# Designing a minibinder for GL14574

The target is GL14574 from Drosophila persimilis.

Target sequence: MGDVHKLERILILDYDVHHGQGTQRFFYNDPRVLYFSIHRFEHGAFWPHLQESDYHAIGEGPGLGFNFNVPLNETGMGDGDYMAIFQQLLLPVAMEYQPELIIVSAGYDAALGCPEGEMQVTPAFYAHLLNPLLRLADSRVAVVLVLLT

Starting binder: GSDELYEDDDGTLYLRYNDDDDNEFYVRVVNDDDDDDVYAITIYIRKDDDDDEELAERIIRNLVEGLLDFLSNDGKLTPRSIVDIVAKVLNKVN

The predicted pose of the binder on its target:
């Protein structure tokens, strides 16, 4: 707790394949929240078909520079591609920002075909993505999963 | 809604929450590597419709707002207070 009962820097990492345009919109002018999203875009052909999901959307007003989209225009990207984005873009951005809390929105949709059971989509993959984040500047981490059954 | 809470031998807290619409949520709160200020919170959602993205967005928004409110009122983050915040967030979503 580094302030007079305020939370000053929150990182939201969204790597669900769908852009979280609602989350982006809600925090777009808020410098306390850095929204970082990795999502399928396919030059706008992938849902939600919005220009605000492209890399140009960087926030507004006091929040300018605190929205960071990584739109993916190719399909078939694997764990190595995501880890490279994580290490080359996310980690440098997060290290500069020094978040006090990290919230991770993780999606397991589509790519797996959903054999069901939350346990199977689970901790090993998360551990590889989350461990560097958990060590960053004593940050706290929250993960939101969307599972289809 | 109903909730069930238990703690394993490593101090990890698990919350099972069922809202009034029969959506099931499983929440896992872990304090990593014995750091006092590091927590991993996992929320598993069991739904059978295609509006799950909007639900995740509402959960994230409400979680940020709940944490901001809790901390502004002299709150101290612990595994239990985090679970309490998450439970309130999940109840507010539905």
């Amino acid at each position: 707790m580094g302030d007079v009962h305020k939370l000053e820097r929150i990182l939201i990492l969204d790597y669900d394949v769908h852009h979280g345009q609602g989350t982006q919109r809600f925090f777009y002018n808020d410098p306390r929240v850095l929204y970082f999203s990795i999502h399928r875009f396919e030059h706008g052909a992938f849902w939600p078909h919005l220009q605000e999901s492209d890399y140009h959307a960087i926030g507004e007003g006091p929040g300018l520079g605190f929205n960071f989209n990584v739109p993916l225009n190719e399909t078939g990207m694997g764990d190595g591609d995501y880890m490279a984005i994580f290490q080359q873009l996310l980690l440098p951005v997060a290290m500069e920002y020094q978040p006090e809390l990290i919230i991770v929105s993780a999606g397991y949709d589509a790519a797996l075909g959903c054999p069901e059971g939350e346990m199977q989509v689970t901790p090993a993959f998360y551990a590889h993505l989350l461990n560097p984040l958990l060590r960053l500047a004593d940050s706290r981490v929250a993960v939101v999963l969307v599972l289809l059954t | 809604g109903s909730d069930e809470l238990y703690e394993d031998d490593d101090g990890t807290l698990y919350l099972r929450y069922n809202d009034d619409d029969d959506n099931e949520f499983y929440v896992r709160v872990v304090n990593d590597d014995d750091d006092d200020d590091v927590y991993a919170i996992t929320i598993y959602i069991r739904k059978d419709d295609d509006d799950d993205e909007e639900l995740a967005e509402r959960i994230i928004r409400n979680l940020v707002e709940g944490l901001l409110d809790f901390l502004s009122n002299d709150g101290k983050l612990t595994p239990r207070s985090i679970v309490d915040i998450v439970a309130k967030v999940l109840n507010k979503v539905n």

Every structure and binding outcome here comes from computation, and nothing has been measured.

## The binder's strand and helix

Does a binder with asparagine in place of Asp35, phenylalanine for Tyr39 and phenylalanine for Leu67 outperform the starting design? Loop residue Asp35 has no steady contact, strand residue Tyr39 grazes the target's Val141, and helix residue Leu67 rests on its Leu101.

Prediction: It does, and becomes the reference for subsequent candidates. Asn35 reaches the target's Leu134, Phe67 adds Ile103, and Phe39 forms backbone hydrogen bonds with Val141 and Val143. Better strand pairing in a shifted pose probably helps, though no single mutation can be credited.

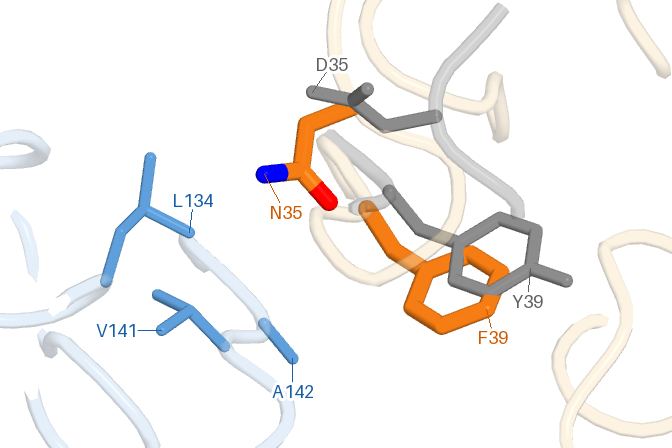
Phenylalanine for Tyr39 and asparagine for Asp35, overlaid on the new pose, with old side chains gray, new ones orange, and target Leu134, Val141 and Ala142 blue. Throughout, dashed lines are the polar contacts of just the one model drawn; some don't hold up in repeat predictions, and the text doesn't count them.

What do arginine in place of Glu57, tyrosine for Phe67 and phenylalanine for Leu71 do to binding? On the target, these helix residues meet Gly20 and Gln21, Leu101 and Ile103, and Ile10, respectively.

Prediction: They weaken it. Arg57 moves to the target's Thr23, Tyr67 trades Ile103 for Val141, and Phe71 moves to Leu7. The hydrogen bond to Gln21 disappears and the strand changes partners, suggesting that the bulkier helix face sits differently.

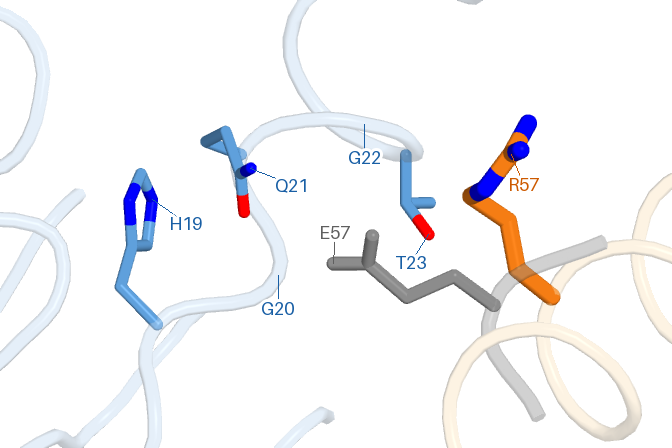
Arginine for Glu57 near target residues His19 to Thr23.

Are glycine in place of Ala40 and valine for Phe67 favourable or unfavourable? Strand residue Ala40 only brushes the target's Val143, while Phe67 covers its Leu101 and Ile103.

Prediction: Unfavourable. Val67 meets the target's Ile10 and Leu101 but leaves Ile103, and the pose shifts, breaking some strand hydrogen bonds. Flexible glycine may loosen the strand, and valine is a poor helix former.

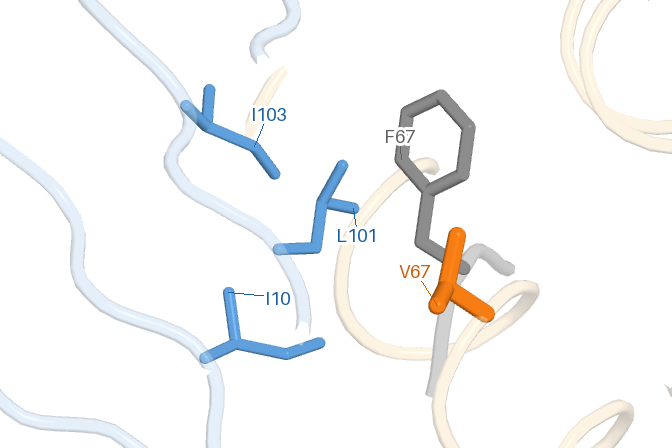
Valine for Phe67 beside target Ile10, Leu101 and Ile103.

## Along the paired strands

With leucine in place of Ile41 and alanine for Glu53, does the binder hold on as well? Ile41 bonds to the backbone of the target's Val143 and Leu145 and lies against Val144; loop residue Glu53 skims its His18 and Trp47.

Prediction: No, it holds less well. Ala53 has no steady partner, and Leu41 pairs with the target's Ala142 and Val144, a slip of one residue. Isoleucine branches next to the backbone, which suits strands and may help preserve the alignment.

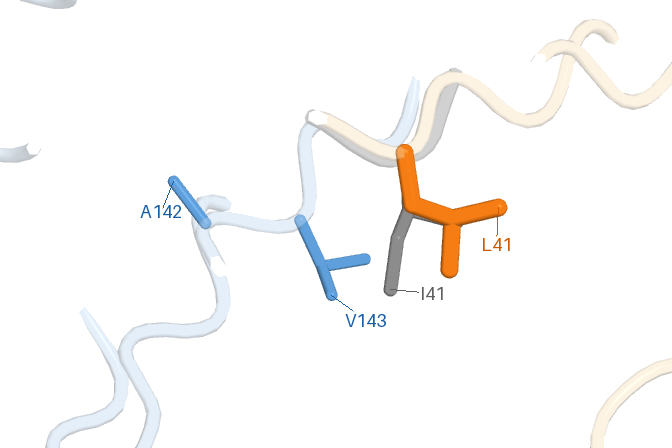
Leucine for Ile41, overlaid on the new pose, by target Ala142 and Val143.

Is it correct that leucine in place of Phe39, with arginine for Ser72, beats the reference? Phe39 pairs with the target's Val141 and Val143, and helix residue Ser72 touches its Glu8.

Prediction: No, the candidate underperforms. Leu39 touches the target's Ala142 but loses the bond to Val143, and Arg72 meets Glu8 without forming a salt bridge. A frayed strand end is a plausible cause.

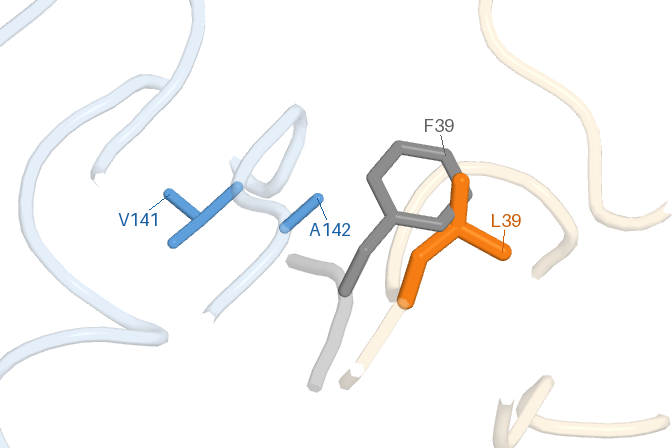
Leucine for Phe39, overlaid on the new pose, by target Val141 and Ala142.

How do lysine in place of Ile43 and methionine for Arg46 affect binding? Ile43 pairs with the backbone of the target's Leu145 and Leu147, while Arg46 hardly reaches its Thr149.

Prediction: Binding weakens. Lys43 rests on the target's Leu148 without those hydrogen bonds, Met46 only grazes it, and the binder's Ile41 and Ile45 each lose a backbone bond. A charge probably suits this hydrophobic stretch poorly.

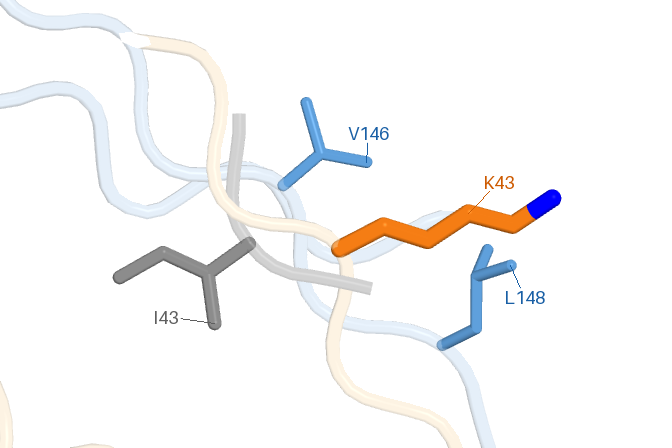
Lysine for Ile43, overlaid on the new pose, near target Val146 and Leu148.

Is leucine in place of Phe39 favourable when combined with alanine for Glu57? Phe39 pairs with the target's Val141 and Val143, and Glu57 touches its Gly20 and bonds to the Gln21 backbone.

Prediction: Unfavourable. Both positions lose their hydrogen bonds, with Leu39 just brushing the target's Leu134 and Val141, and Ala57 its Thr23. Both Leu39 candidates pair less fully, hinting that the aromatic ring steadies the strand, though neither isolates it.

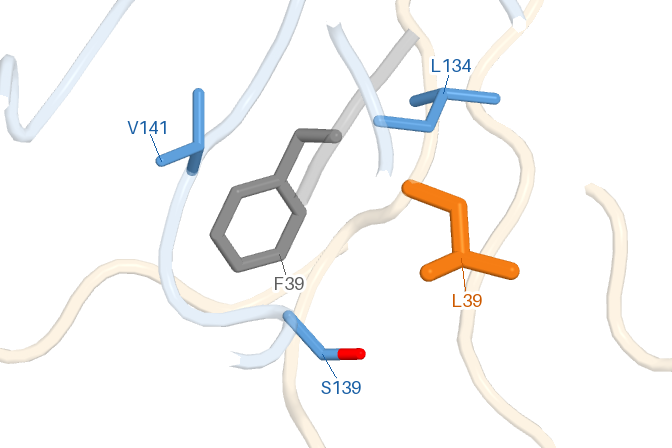
Leucine for Phe39, overlaid on the new pose, near target Leu134, Ser139 and Val141.

## The ends of the strand

Does the binder grip as well with leucine in place of Ile45 and valines for Phe67 and Leu68? Ile45 lies on the target's Val146 and Leu148, Phe67 on Leu101 and Ile103, and Leu68 on Glu8, Ile10 and Arg32.

Prediction: No, its grip is weaker. Leu45 keeps its backbone pairing but leaves the target's Val146, Val67 retains only Leu101, and Val68 moves to Leu7 as the pose shifts. Thinner hydrophobic packing is the likely cost.

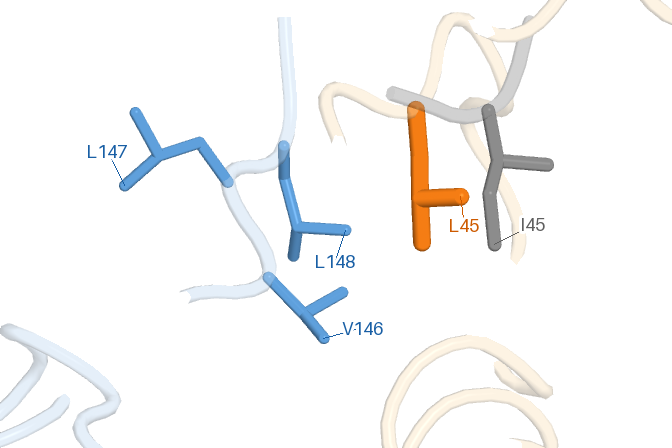
Leucine for Ile45 beside target Val146, Leu147 and Leu148.

Do prolines in place of Lys47 and Ala56 outperform the reference? Loop residue Lys47 skims the target's Leu148, and Ala56, early in the helix, touches its Val146.

Prediction: They do, and this candidate becomes the reference. Both prolines pack against the target's Leu148, Pro56 keeps Val146, and the binder's Glu57 gains a hydrogen bond to the Gly22 backbone. Proline is often tolerated in loops and first helical turns, and here may add both rigidity and nonpolar surface.

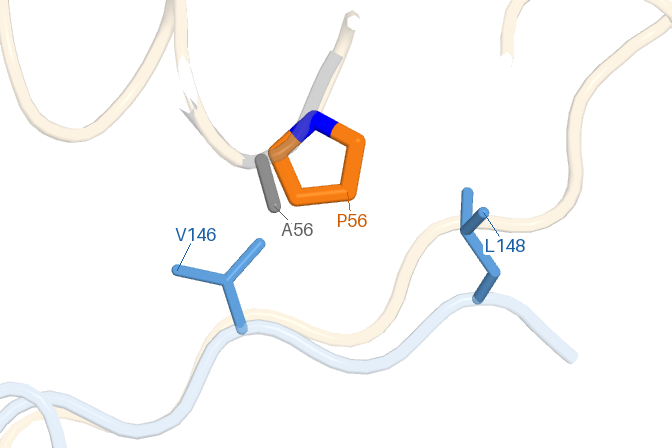
Proline for Ala56 beside target Val146 and Leu148.

What happens to binding with glutamate in place of Asp37, glutamate for Ile59 and valine for Glu65? Loop residue Asp37 forms a salt bridge with the target's Arg140 and a backbone bond with Val141. From the helix, Ile59 meets the target's Val146, and Glu65 its Phe26 and Phe27.

Prediction: It weakens. Glu37 only grazes the target's Ser139, Glu59 has no steady contact, and Val65 keeps just Phe26. The pose shifts and strand bonds break, perhaps partly because a carboxylate is a poor partner for Val146.

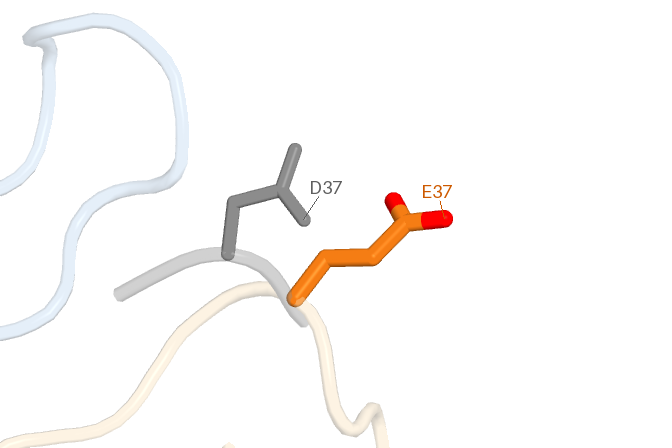
Glutamate for Asp37, overlaid on the new pose, with no target residue near enough to draw.

## The helix face and neighbouring strand

Are asparagine in place of Glu65 and isoleucine for Leu68 favourable or unfavourable? Glu65 lies against the target's Phe26 and Phe27, and Leu68 against its Ile10 and Arg32.

Prediction: Strongly unfavourable. Asn65 keeps only the target's Phe26 and Ile68 only Ile10, while the binder's Val64 loses Ile10 and Val33. Both new residues favour helices less than the old ones, which may unsettle this face.

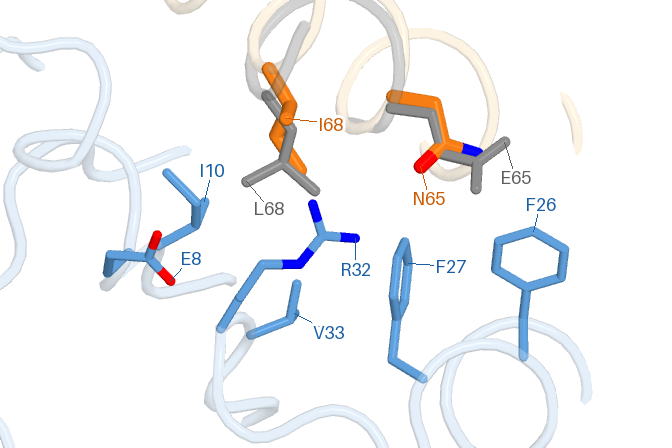
Isoleucine for Leu68 and asparagine for Glu65 near target Ile10, Phe26, Phe27 and Arg32.

With asparagine in place of Asp37 and isoleucine for Arg61, does the binder still hold on as well? Asp37 has its salt bridge to the target's Arg140, and helix residue Arg61 lies across Thr23, Phe26 and Phe27.

Prediction: Yes, even better, and this becomes the reference. Asn37 gives up the salt bridge but still touches the target's Arg140 and bonds to Val141, while Ile61 keeps the same partners. The contacts do not explain the gain, though isoleucine may suit the aromatic patch better.

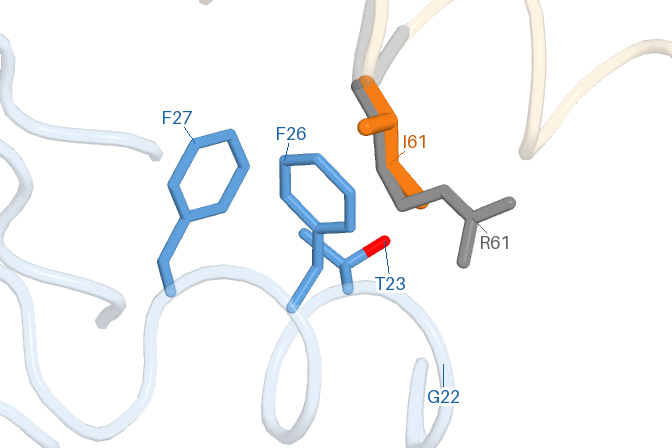
Isoleucine for Arg61 beside target Gly22, Thr23, Phe26 and Phe27.

Does a candidate with isoleucine in place of Ala40, methionine for Ile41 and tryptophan for Glu65 surpass the reference? Ala40 brushes the target's Pro123 and Val143, Ile41 pairs with Val143 and Leu145, and Glu65 touches Phe26 and Phe27.

Prediction: No, it falls far short. Ile40 reaches the target's Leu134, but Met41 loses its backbone bonds and Trp65 keeps only Phe26. The added bulk may push the binder out of its pose.

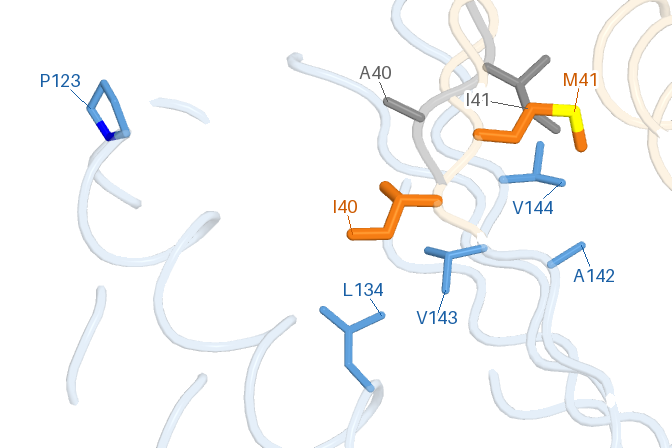
Methionine for Ile41 and isoleucine for Ala40 near target Pro123, Leu134 and Ala142 to Val144.

What do tyrosine in place of Val64 and glutamine for Leu77 do to binding? Helix residue Val64 nestles among the target's Ile10, Ile12, Phe27, Val33 and Ile103; loop residue Leu77 rests on its Leu101 and Arg140.

Prediction: They weaken it greatly, and the candidate cannot be placed reliably, so its contacts are unknown. Tyrosine may overfill the pocket, while glutamine removes a nonpolar side chain.

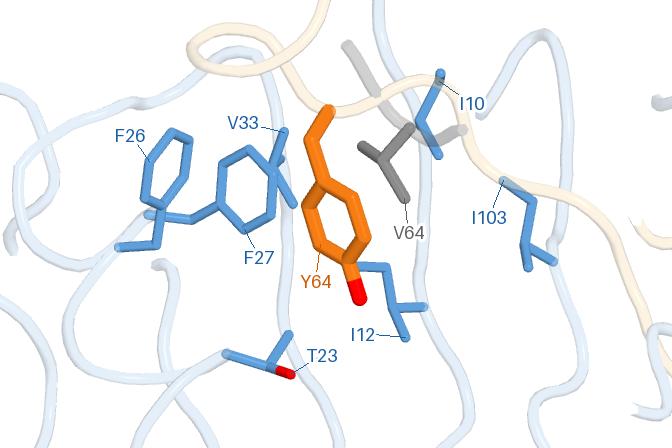
Tyrosine for Val64, laid onto the earlier pose, among target Ile10, Ile12, Phe27, Val33 and Ile103.

Are isoleucine in place of Val38 and leucine for Phe67 favourable? Strand residue Val38 meets the target's Ala127, Leu134 and Val141, and Phe67 its Leu101 and Ile103.

Prediction: They look neutral, and the reference stays. Ile38 lies on the target's Leu130 and Leu134, and Leu67 on Leu101 alone. Either both sites tolerate similar hydrophobic residues or the effects cancel.

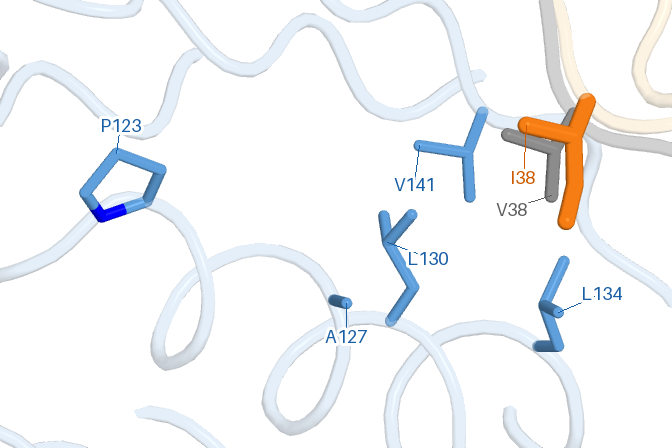
Isoleucine for Val38 near target Ala127, Leu130, Leu134 and Val141.

Is the hold maintained with glutamine in place of Ile41, isoleucine for Arg46 and methionine for Leu77? Ile41 pairs with the target's Val143 and Leu145, Arg46 skims Thr149, and Leu77 touches Leu101 and Arg140.

Prediction: No, it is much weaker. Gln41 pairs with the target's Val141 and Val143, a slip of two residues. Ile46 makes only glancing contacts, and Met77 leaves Leu101. Every replacement of Ile41 accompanies disturbed pairing, suggesting that it helps align the strands.

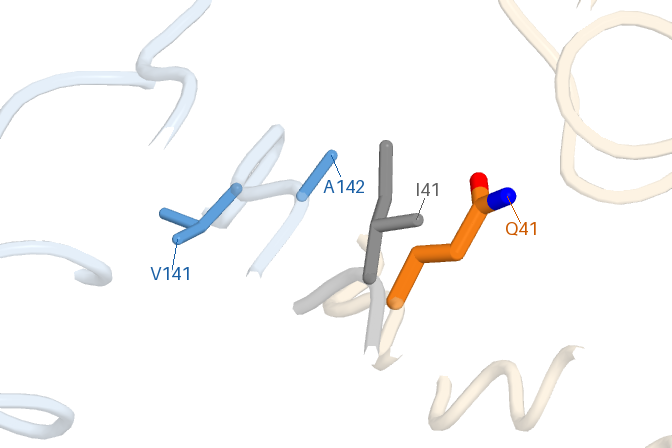
Glutamine for Ile41, overlaid on the new pose, by target Val141 and Ala142.

Do aspartate in place of Asn37, leucine for Glu57 and arginine for Ile61 improve on the reference? Asn37 touches the target's Arg140, Glu57 hydrogen-bonds to Gly22 and Thr23, and Ile61 covers Thr23, Phe26 and Phe27.

Prediction: No, they underperform. Asp37 restores the salt bridge, but Leu57 touches the target's Gly22 and Thr23 without hydrogen bonds, and Arg61 keeps only Phe26. Those helix losses may outweigh the charge pair.

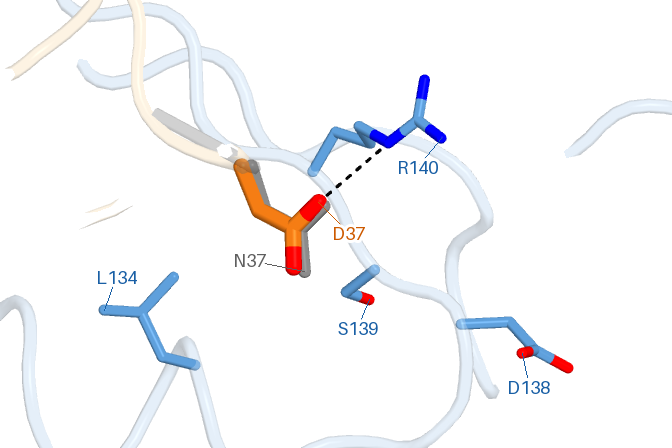
Aspartate for Asn37 near target Leu134, Asp138, Ser139 and Arg140.

## The whole interface

The best design carries Asn35, Asn37, Phe39, Pro47, Pro56, Ile61 and Phe67. It is predicted to bind far better than the starting design, with a confidently modelled interface.

Final binder: GSDELYEDDDGTLYLRYNDDDDNEFYVRVVNDDDNDNVFAITIYIRPDDDDDEELPERIIINLVEGFLDFLSNDGKLTPRSIVDIVAKVLNKVN

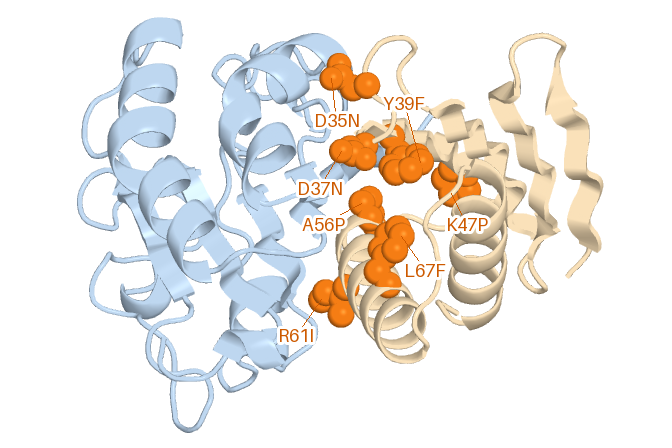
The final complex, with the target pale blue, the binder pale orange and changed side chains as orange spheres.

The predictions favour a binder strand paired along the target's Val141 to Thr149, with phenylalanine at binder position 39 and isoleucines at 41, 43 and 45. Prolines at 47 and 56 suit the region around the target's Leu148.

On the binder's helix, they favour a compact Val64 in the hydrophobic pocket, supported by nonpolar Ile59, Ile60, Ile61, Leu68 and Leu71, with phenylalanine or possibly leucine at 67. Glu57 supplies hydrogen bonds to the target's Gly22 and Thr23, and Glu65 lies against its Phe26 and Phe27. A salt bridge to the target's Arg140 appears dispensable.

Although the mutations come in groups, the predictions argue against bulk at binder position 64, polar or charged residues at 41, 43 and 59, valine at 67, and changes that shift the strand pairing.